The site on this target, a 7-methyl-GTP pyrophosphatase from Myxococcia, is made mostly of loops rich in proline and small or aliphatic residues. With few polar side chains to pair with, a binder has to cover an uneven, greasy surface without stranding the backbone groups exposed along it.

Target sequence: MTIAADTAGLSGLLALPDLLAQPAVLSLPPVLPLPLVLASTSRYRKAQLERLGIAFTCIAPDYAEDPVAGIAAGDLPRYHARHKALAVAEQSGAPQAWILAADQGVVWQNGSTAELLGKPHTQAKAVDQLLQLAGQPHLLRTAVALLLADGTLLDRVVDVTLHMRPLSHAEATDYVARDQPLDCAGSYRIESLGPWLFDKVDCDDPTAIEGLPLLAVAALLRQGLAHWNR

Starting binder: SMEELLKKIKELALKEDFDDWEVLAKYASQALSAGRIDFVVNYLKRLGFSEEFMEALVEFYNKYGNEGNEELVKIFVEVDREKKRRKQ

The two are predicted to dock like this:
């Protein structure tokens, strides 16, 4: 049983009473065997994770989200999510926590090649980016990584397909002026005025759009618990 | 008595050279509320807490079980407050 191996050196009695009086196995939220760290400075991801009711702390990952030689653009969100978690583990000095990280990218399919769109930084580039996306579907790809204290690294990738309607240059310019999406890859803010740009959103996890796919997080936490209890 | 064991636990906790009692108290509160003192003891072991402190927690749990967990949570919170006042 999971308790006896971890506590046998302190008192044989602890493991036995805990097992015999054990409450229901599934609690909501589940109890993690170590504290949880969110490797993010995003207020949106913090607020989303708070909905799960698990205590956690936030640590900013010391990690640059640059393109990586040999990694296809469409694979960068998974790569970066994993490496954000690893960076926070190094910053902490020891694996005394489970570390959750995420990365999100706007993936535009150009024939057989995927492109990862960056932040526009200027209004002119934001308008250009919207016109590039207009009238076509694109993917909002979010990766979530969970690093366990034993070095096990789990991840999931969640795609949202966004169907942007045709836009005139004037419409794109007006949207950019009003919503100021200069720090947003794809040049839109779904949580603000972005709904005016889209006809349809296809997703299995509606929470993914805002940066942290909570269904995937919950699944990873359950997967981590199953792994840890082996 | 419960009061005596809790006083002993608090005194031992205050002697521990550990800074992040706010993090520990948050985690312990959630784990103890779910009846998982084994997770708390394991975490304390990983952090290098003294055997004396962990034995006091185990003694308290062996005597009072999960019904004492709310009082243990209060101790962790009180230690966090006291350590912050001492500016650890």
């Amino acid at each position: 049983m999971t308790i006896a191996a971890d506590t046998a050196g302190l008192s044989g009695l602890l493991a036995l009473p805990d097992l015999l009086a054990q409450p229901a196995v599934l609690s909501l939220p589940p109890v993690l065997p170590l504290p949880l760290v969110l490797a993010s400075t995003s207020r949106y991801r913090k607020a989303q994770l708070e909905r799960l009711g698990i205590a956690f702390t936030c640590i900013a990952p010391d990690y640059a989200e640059d393109p990586v030689a040999g990694i296809a653009a469409g694979d960068l969100p998974r790569y970066h999510a994993r490496h954000k978690a690893l960076a926070v583990a190094e910053q902490s000095g020891a694996p005394q926590a489970w570390i959750l990280a995420a990365d999100q990218g706007v993936v535009w399919q150009n024939g057989s090649t995927a492109e990862l769109l960056g932040k526009p930084h200027t209004q002119a580039k934001a308008v250009d980016q919207l016109l590039q996306l207009a009238g076509q579907p694109h993917l909002l790809r979010t990766a979530v990584a969970l690093l366990l204290a034993d070095g096990t690294l789990l991840d999931r990738v969640v795609d949202v397909t966004l169907h942007m309607r045709p836009l005139s240059h004037a419409e794109a310019t007006d949207y950019v002026a009003r919503d100021q999406p200069l720090d947003c890859a794809g040049s839109y803010r779904i949580e603000s005025l972005g709904p005016w740009l889209f006809d349809k959103v296809d997703c299995d996890d509606p929470t993914a759009i805002e940066g942290l796919p909570l269904l995937a997080v919950a699944a990873l936490l359950r997967q981590g618990l199953a792994h840890w209890n082996r | 008595s419960m009061e005596e064991l809790l006083k002993k636990i608090k005194e031992l906790a205050l002697k521990e050279d550990f800074d992040d009692w706010e993090v520990l108290a948050k985690y312990a509160s959630q784990a103890l509320s779910a009846g998982r003192i084994d997770f708390v003891v394991n975490y304390l072991k990983r952090l290098g807490f003294s055997e004396e402190f962990m034995e006091a927690l185990v003694e308290f749990y062996n005597k009072y079980g999960n019904e004492g967990n709310e009082e243990l949570v209060k101790i962790f919170v009180e230690v966090d407050r006291e350590k912050k006042r001492r500016k650890q």

The binder is an 88-residue helical miniprotein that faces the site mainly with its second and third helices. Each round changes the incumbent, the best design so far. All structures and outcomes here are predicted by a model rather than measured, and real binding may differ.

## Round 1: positions 31 and 51

The binder's alanine 31 changes to aspartate and its glutamate 51 to alanine. Ala31, on helix 2, only grazes the target's Val31, while Glu51, on helix 4, makes no lasting contact. Relative to the incumbent, the pair is likely very detrimental to binding. The model cannot place the variant reliably. A carboxylate beside a nonpolar loop is a plausible cause, though the other change may contribute.

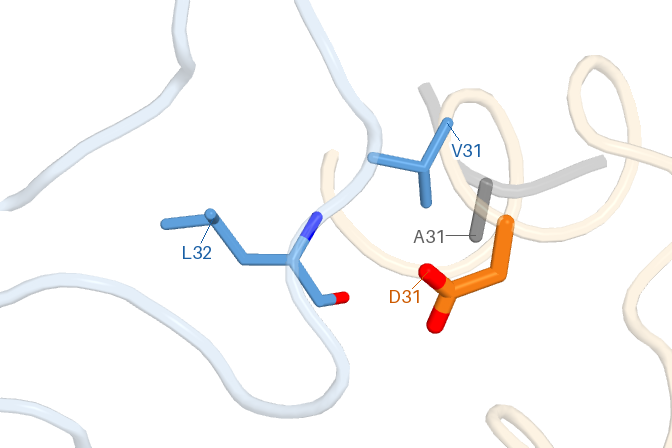
Alanine 31 to aspartate, laid onto the incumbent's pose near the target's Val31 and Leu32, with the old side chain gray, the new one orange and target residues blue. Only one of the repeated predictions is pictured each time, with dashes for its possible hydrogen bonds; the description keeps to bonds found in a majority of the models.

## Round 2: position 39

Phenylalanine 39, on the binder's helix 3, changes to tyrosine. The original ring rests against the target's Val31, Leu32 and Pro33. Should the change be adopted, the target is predicted to be held about equally tightly, so the incumbent stays. The pose shifts, but tyrosine covers the same residues. The ring appears to do the work, with the hydroxyl adding little.

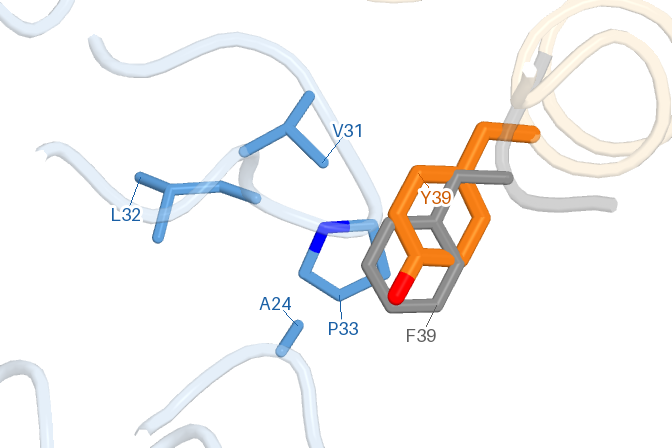
Phenylalanine 39 to tyrosine, with the target's Ala24, Val31, Leu32 and Pro33.

## Round 3: positions 31 and 54

The binder's alanine 31, at the fringe of the target's Val31, changes to valine, and its methionine 54, with no steady target contact, to isoleucine. Our model suggests that the pair enhances recognition of the target, and this variant becomes the incumbent.

The new valine sits firmly against the target's Val31, while Ile54 stays out of the interface. In a shifted pose, the binder's Val23 reaches the target's Pro35, and its Arg46 trades a hydrogen bond to the target's Pro95 backbone for one to Gln96. Better nonpolar contact at position 31 is the simplest explanation, but neither change is tested alone.

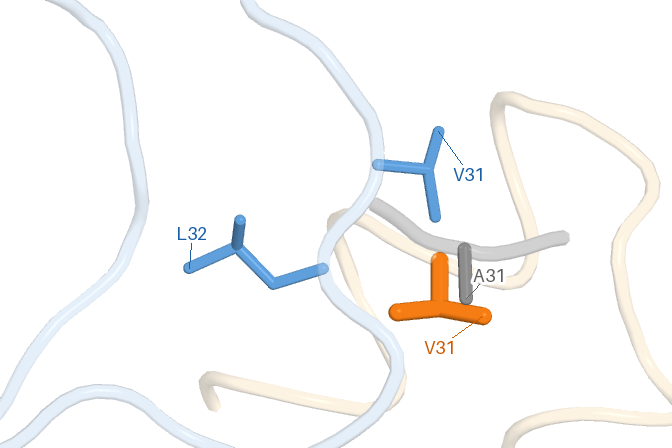
Alanine 31 to valine, with the target's Val31 and Leu32.

## Round 4: positions 30 and 39

The binder's glutamine 30 changes to valine and its phenylalanine 39 to tyrosine. Gln30, on helix 2, hydrogen-bonds to the backbone of the target's Gly53 and Ala55 and lies against Ile54 and Ala55, while Phe39 covers the target's Val31 to Pro33. When both changes enter the incumbent, predicted binding declines sharply.

The pose moves, with Tyr39 keeping the ring's contacts and Val30 merely brushing the target's Ala55. Since tyrosine was tolerated in the starting design, suspicion falls on the valine, which lacks both the reach and the amide to bond with that backbone.

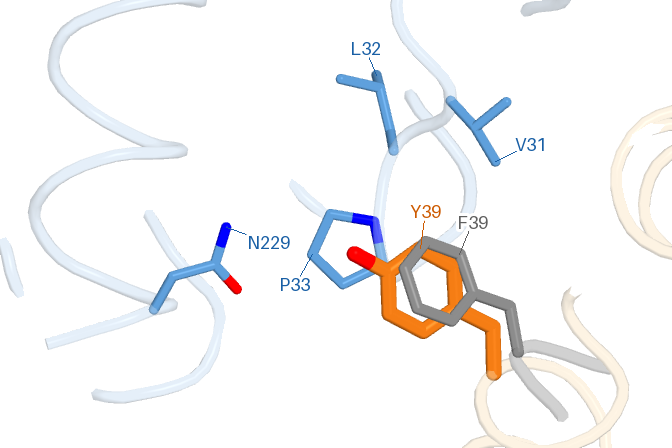
Phenylalanine 39 to tyrosine, with the target's Val31, Leu32, Pro33 and Asn229.

## Round 5: positions 27 and 46

The binder's tyrosine 27 and arginine 46 each change to glutamine. Tyr27, on helix 2, hydrogen-bonds to the target's backbone at Leu32, Pro33 and Leu34 and lies along Pro33 to Pro35. Arg46, on helix 3, touches the target's Leu34, Gln96 and Trp228 and bonds to Gln96. Modelled binding deteriorates greatly, and no dependable pose emerges. Glutamine can form hydrogen bonds, but it probably replaces neither the ring's surface nor arginine's length. The two losses cannot be separated.

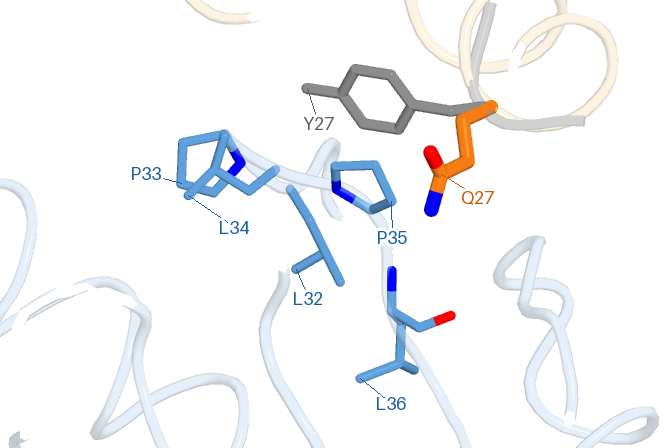
Tyrosine 27 to glutamine, laid onto the incumbent's pose beside the target's Leu32 to Leu36.

## Round 6: positions 30 and 31

The binder's glutamine 30, bonded to the backbone of the target's Gly53 and Ala55, changes to tryptophan, and its valine 31, against the target's Val31, to methionine. Under these changes, expected affinity goes down steeply. The binder's placement becomes uncertain. Tryptophan cannot reproduce the amide's bonding pattern, and enlarging adjacent residues may crowd this face of the helix, so either could be responsible.

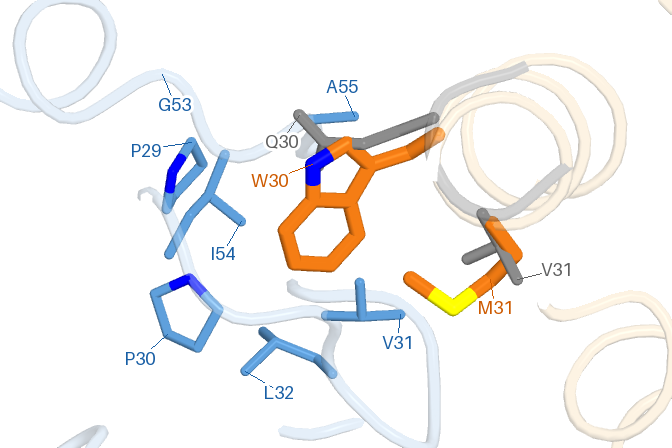
Glutamine 30 to tryptophan and valine 31 to methionine, laid onto the incumbent's pose near the target's Pro29 to Leu32 and Gly53 to Ala55.

## Round 7: positions 39 and 47

On the binder's helix 3, phenylalanine 39 changes to alanine and leucine 47 to lysine. The ring covers the target's Val31 to Pro33, and the leucine touches its Gln96. The combination is likely far worse for binding than the incumbent. The model settles on no arrangement it trusts. Removing the ring presumably uncovers nonpolar surface, while lysine brings a charge to the interface, and their shares are unknown.

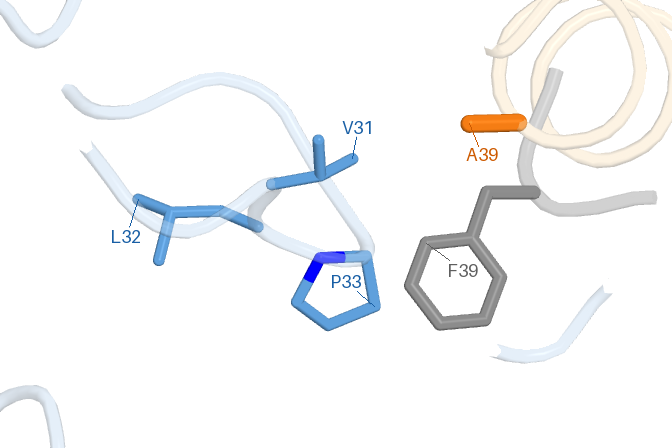
Phenylalanine 39 to alanine, with the target's Val31, Leu32 and Pro33.

## Round 8: positions 26 and 39

The binder's lysine 26, which skims the target's Ala55, Phe56 and Thr57 from helix 2, changes to leucine. Its phenylalanine 39, over the target's Val31 to Pro33, changes to histidine. Should both be adopted, the model expects the target to be held more weakly. Leu26 settles against the target's Ala55, but His39 retains only Pro33. The smaller, more polar ring may suit this loop less well, although losing the lysine could also matter.

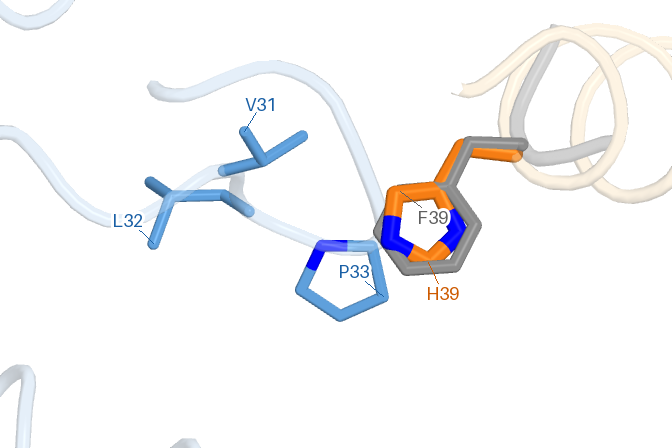
Phenylalanine 39 to histidine, with the target's Val31, Leu32 and Pro33.

## Round 9: position 26

The binder's lysine 26, in light contact with the target's Ala55 to Thr57, changes to alanine. Our model suggests that this hinders recognition of the target. Ala26 still grazes the target's Ala55 and Thr57, and a shift in pose brings the binder's Val23 onto the target's Pro95. These contacts do not explain the loss well. Lysine's length or charge may contribute more than its light touch implies.

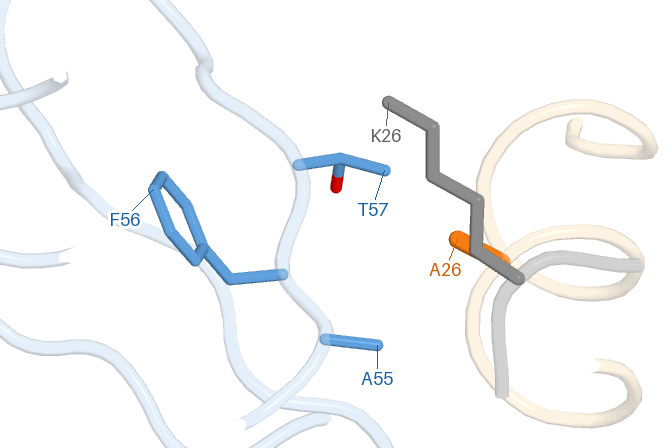
Lysine 26 to alanine, with the target's Ala55, Phe56 and Thr57.

## Round 10: position 47

The binder's leucine 47, which leans on the target's Gln96, changes to phenylalanine. When this is introduced into the incumbent, computed binding falls a long way. There is no reliable pose to inspect. Both side chains are nonpolar, so the likely problem is shape, with a rigid ring fitting poorly where a branched chain sits.

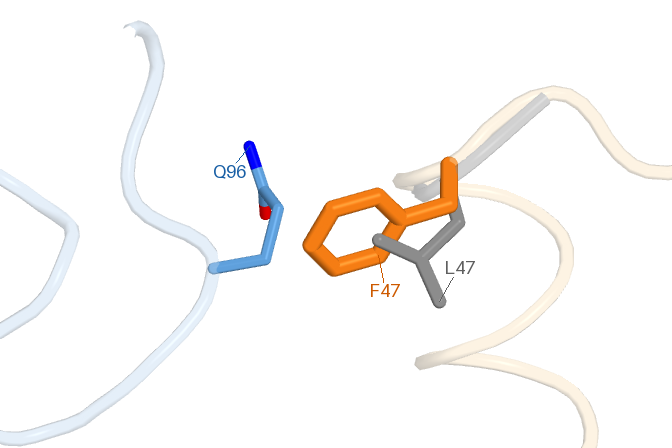
Leucine 47 to phenylalanine, laid onto the incumbent's pose beside the target's Gln96.

## Round 11: position 23

Valine 23, on the binder's helix 2, changes to isoleucine. The valine contacts the target's Pro35 and Thr57. Predicted binding improves, and the variant takes over as incumbent.

Ile23 keeps the same partners, and the binder's Asp20, in a nearby loop, now hydrogen-bonds to the backbone of the target's Gly93 and rests against Gly93 and Pro95. The extra carbon probably fills the space better and may help seat that loop.

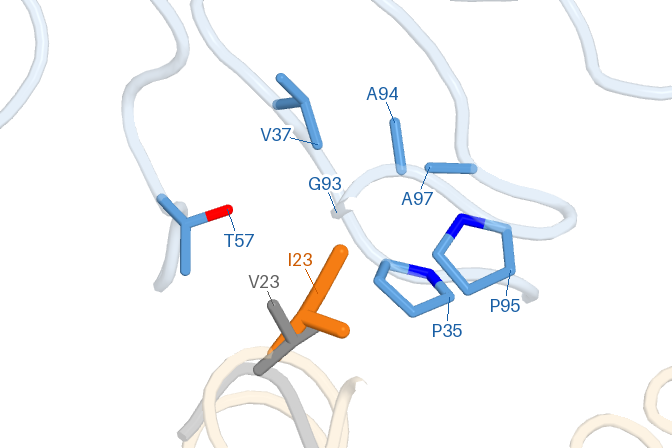
Valine 23 to isoleucine, with the target's Pro35, Val37, Thr57, Gly93 to Pro95 and Ala97.

## Round 12: positions 31 and 41

The binder's valine 31, against the target's Val31, changes to alanine, and its valine 41, on helix 3 without steady target contact, to isoleucine. Under this pair, predicted affinity drops heavily.

Ala31 hardly reaches its partner, and Ile41 finds none. The pose shifts, the binder's Asp20 loses its bond to the target's Gly93 and its contact with Pro95, and the binder's Tyr43 loses a bond to that proline's backbone. A smaller residue 31 may loosen the fit, while Ile41 could disturb the binder's own packing.

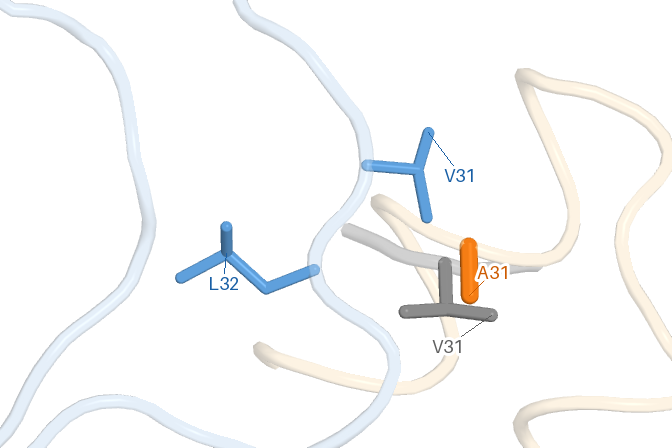
Valine 31 to alanine, with the target's Val31 and Leu32.

## Round 13: positions 26 and 31

The binder's lysine 26, now resting on the target's Thr57, and its valine 31, on the target's Val31, each change to alanine. Relative to the incumbent, this is likely detrimental to binding.

Both alanines make only glancing contact. The binder's Tyr27 gains contact with the target's Leu32 but loses its backbone bond to Leu34, and the binder's Asp20 again loses the Gly93 bond and Pro95 contact. That recurrence suggests valine 31 helps position the binder, though alanine 26 was already unfavorable alone. The milder loss here also hints that Ile41 contributed in round 12.

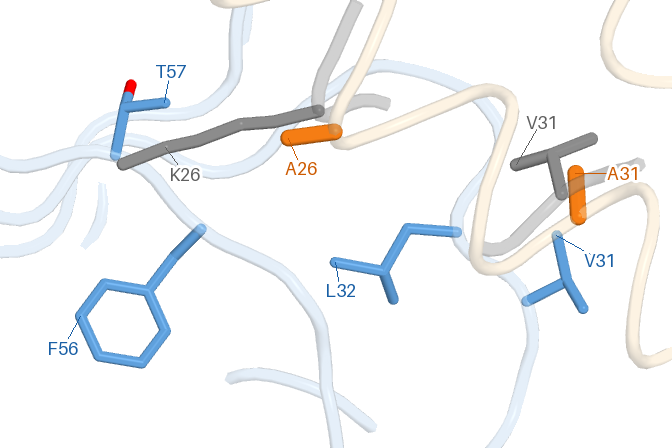
Lysine 26 and valine 31 to alanine, with the target's Val31, Leu32, Phe56 and Thr57.

## Round 14: position 46

The binder's arginine 46 changes to phenylalanine. Arginine lies against the target's Leu34, Gln96 and Trp228 and hydrogen-bonds to Gln96. Should the change be adopted, the predicted hold on the target weakens.

The ring keeps those neighbors and adds the target's Ala149, but cannot make the bond. In the shifted pose, the binder's Ile23 reaches the target's Pro95 and its Tyr43 bonds to the Gln96 backbone, while its Asp20 leaves Gly93 and its Lys26 leaves Thr57. Added nonpolar contact apparently does not repay those losses.

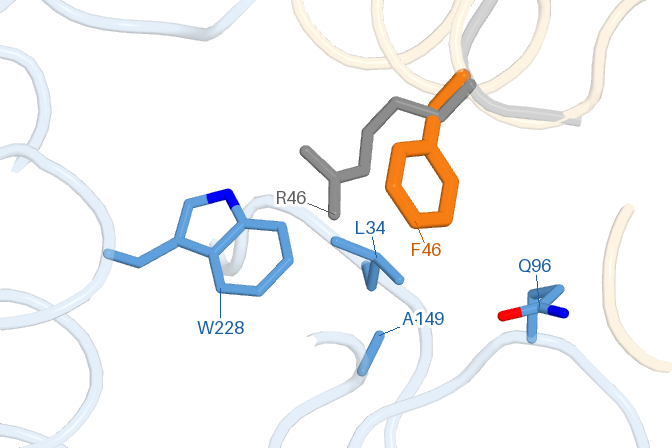
Arginine 46 to phenylalanine, with the incumbent laid onto the new pose near the target's Leu34, Gln96, Ala149 and Trp228.

## Round 15: position 47

The binder's leucine 47, now touching the target's Pro95 as well as Gln96, changes to phenylalanine in the Ile23 background. Our model suggests that this severely hinders recognition.

Phe47 touches the same residues, but the binder moves. Its Asp20 and Tyr43 lose their bonds to the backbone of the target's Gly93 and Pro95, respectively, and its Lys26 parts from Thr57. As round 10 suggested, the ring seems too bulky for this spot.

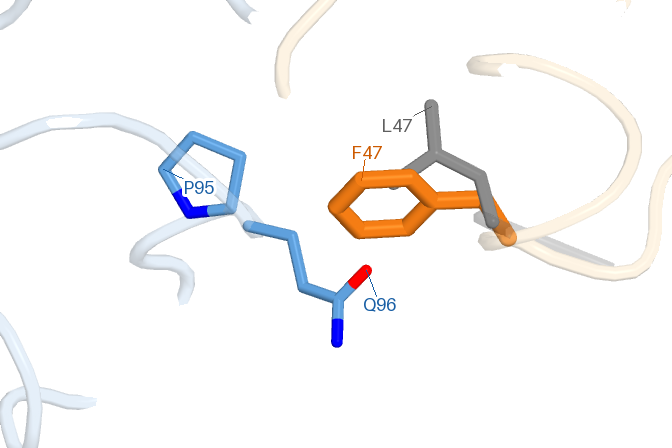
Leucine 47 to phenylalanine, with the incumbent laid onto the new pose near the target's Pro95 and Gln96.

## Round 16: positions 27 and 39

The binder's tyrosine 27 changes to methionine and its phenylalanine 39 to tryptophan. Tyr27 bonds to the target's backbone from Leu32 to Leu34 and lies on Leu34 and Pro35, while Phe39 covers the target's Val31 to Pro33. With both introduced, expected binding declines drastically, and the model finds no convincing placement. Methionine lacks the hydroxyl and tryptophan may be too large, but neither is isolated.

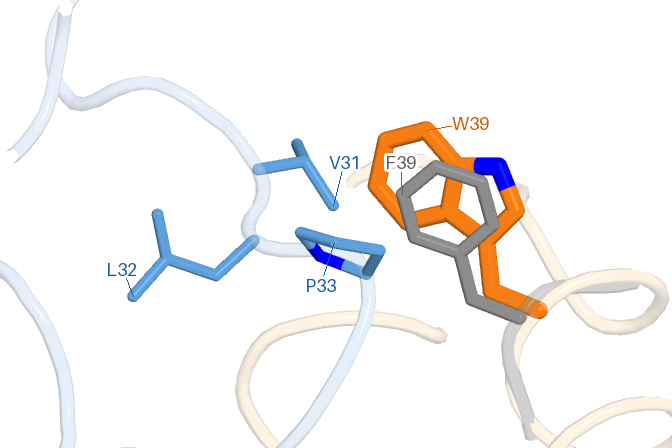
Phenylalanine 39 to tryptophan, laid onto the incumbent's pose beside the target's Val31, Leu32 and Pro33.

## What the predictions favor

The best design is the round 11 incumbent, carrying valine 23 to isoleucine, alanine 31 to valine and methionine 54 to isoleucine. Its interface is modelled with confidence, and its predicted binding is far better than the starting design's.

Final binder: SMEELLKKIKELALKEDFDDWEILAKYASQVLSAGRIDFVVNYLKRLGFSEEFIEALVEFYNKYGNEGNEELVKIFVEVDREKKRRKQ

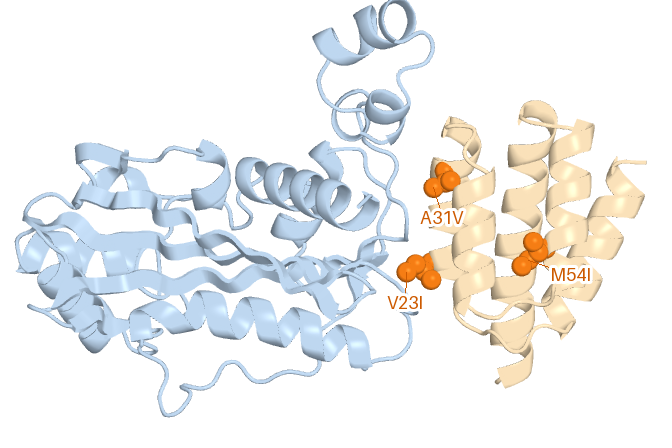
The whole final complex, with the target pale blue, the binder pale orange and the side chains that differ from the start as orange spheres.

The predictions favor closely fitted nonpolar side chains along the target's Val31 to Pro35 loop: isoleucine at binder position 23, valine at 31, and phenylalanine or tyrosine at 39. Against the target's Pro95 and Gln96, they favor leucine at binder position 47.

They also favor keeping the binder's hydrogen bonds to exposed target backbone, from Tyr27 to the Leu32 to Leu34 stretch, Gln30 to Gly53 and Ala55, Asp20 to Gly93, and Tyr43 to Pro95. The evidence for Tyr27 and Gln30 comes from paired changes, and Asp20 and Tyr43 are never varied. Long, charged side chains are preferred at binder positions 46 and 26, with arginine bonding to the target's Gln96 and lysine lying on its Thr57.

The clearest changes to avoid in the binder are phenylalanine at 47 or 46 and alanine at 26, each unfavorable alone. With less certainty, the predictions also discourage a charge or a smaller residue at 31, a small or polar replacement for the ring at 39, and giving up the hydrogen-bonding groups at 27 and 30.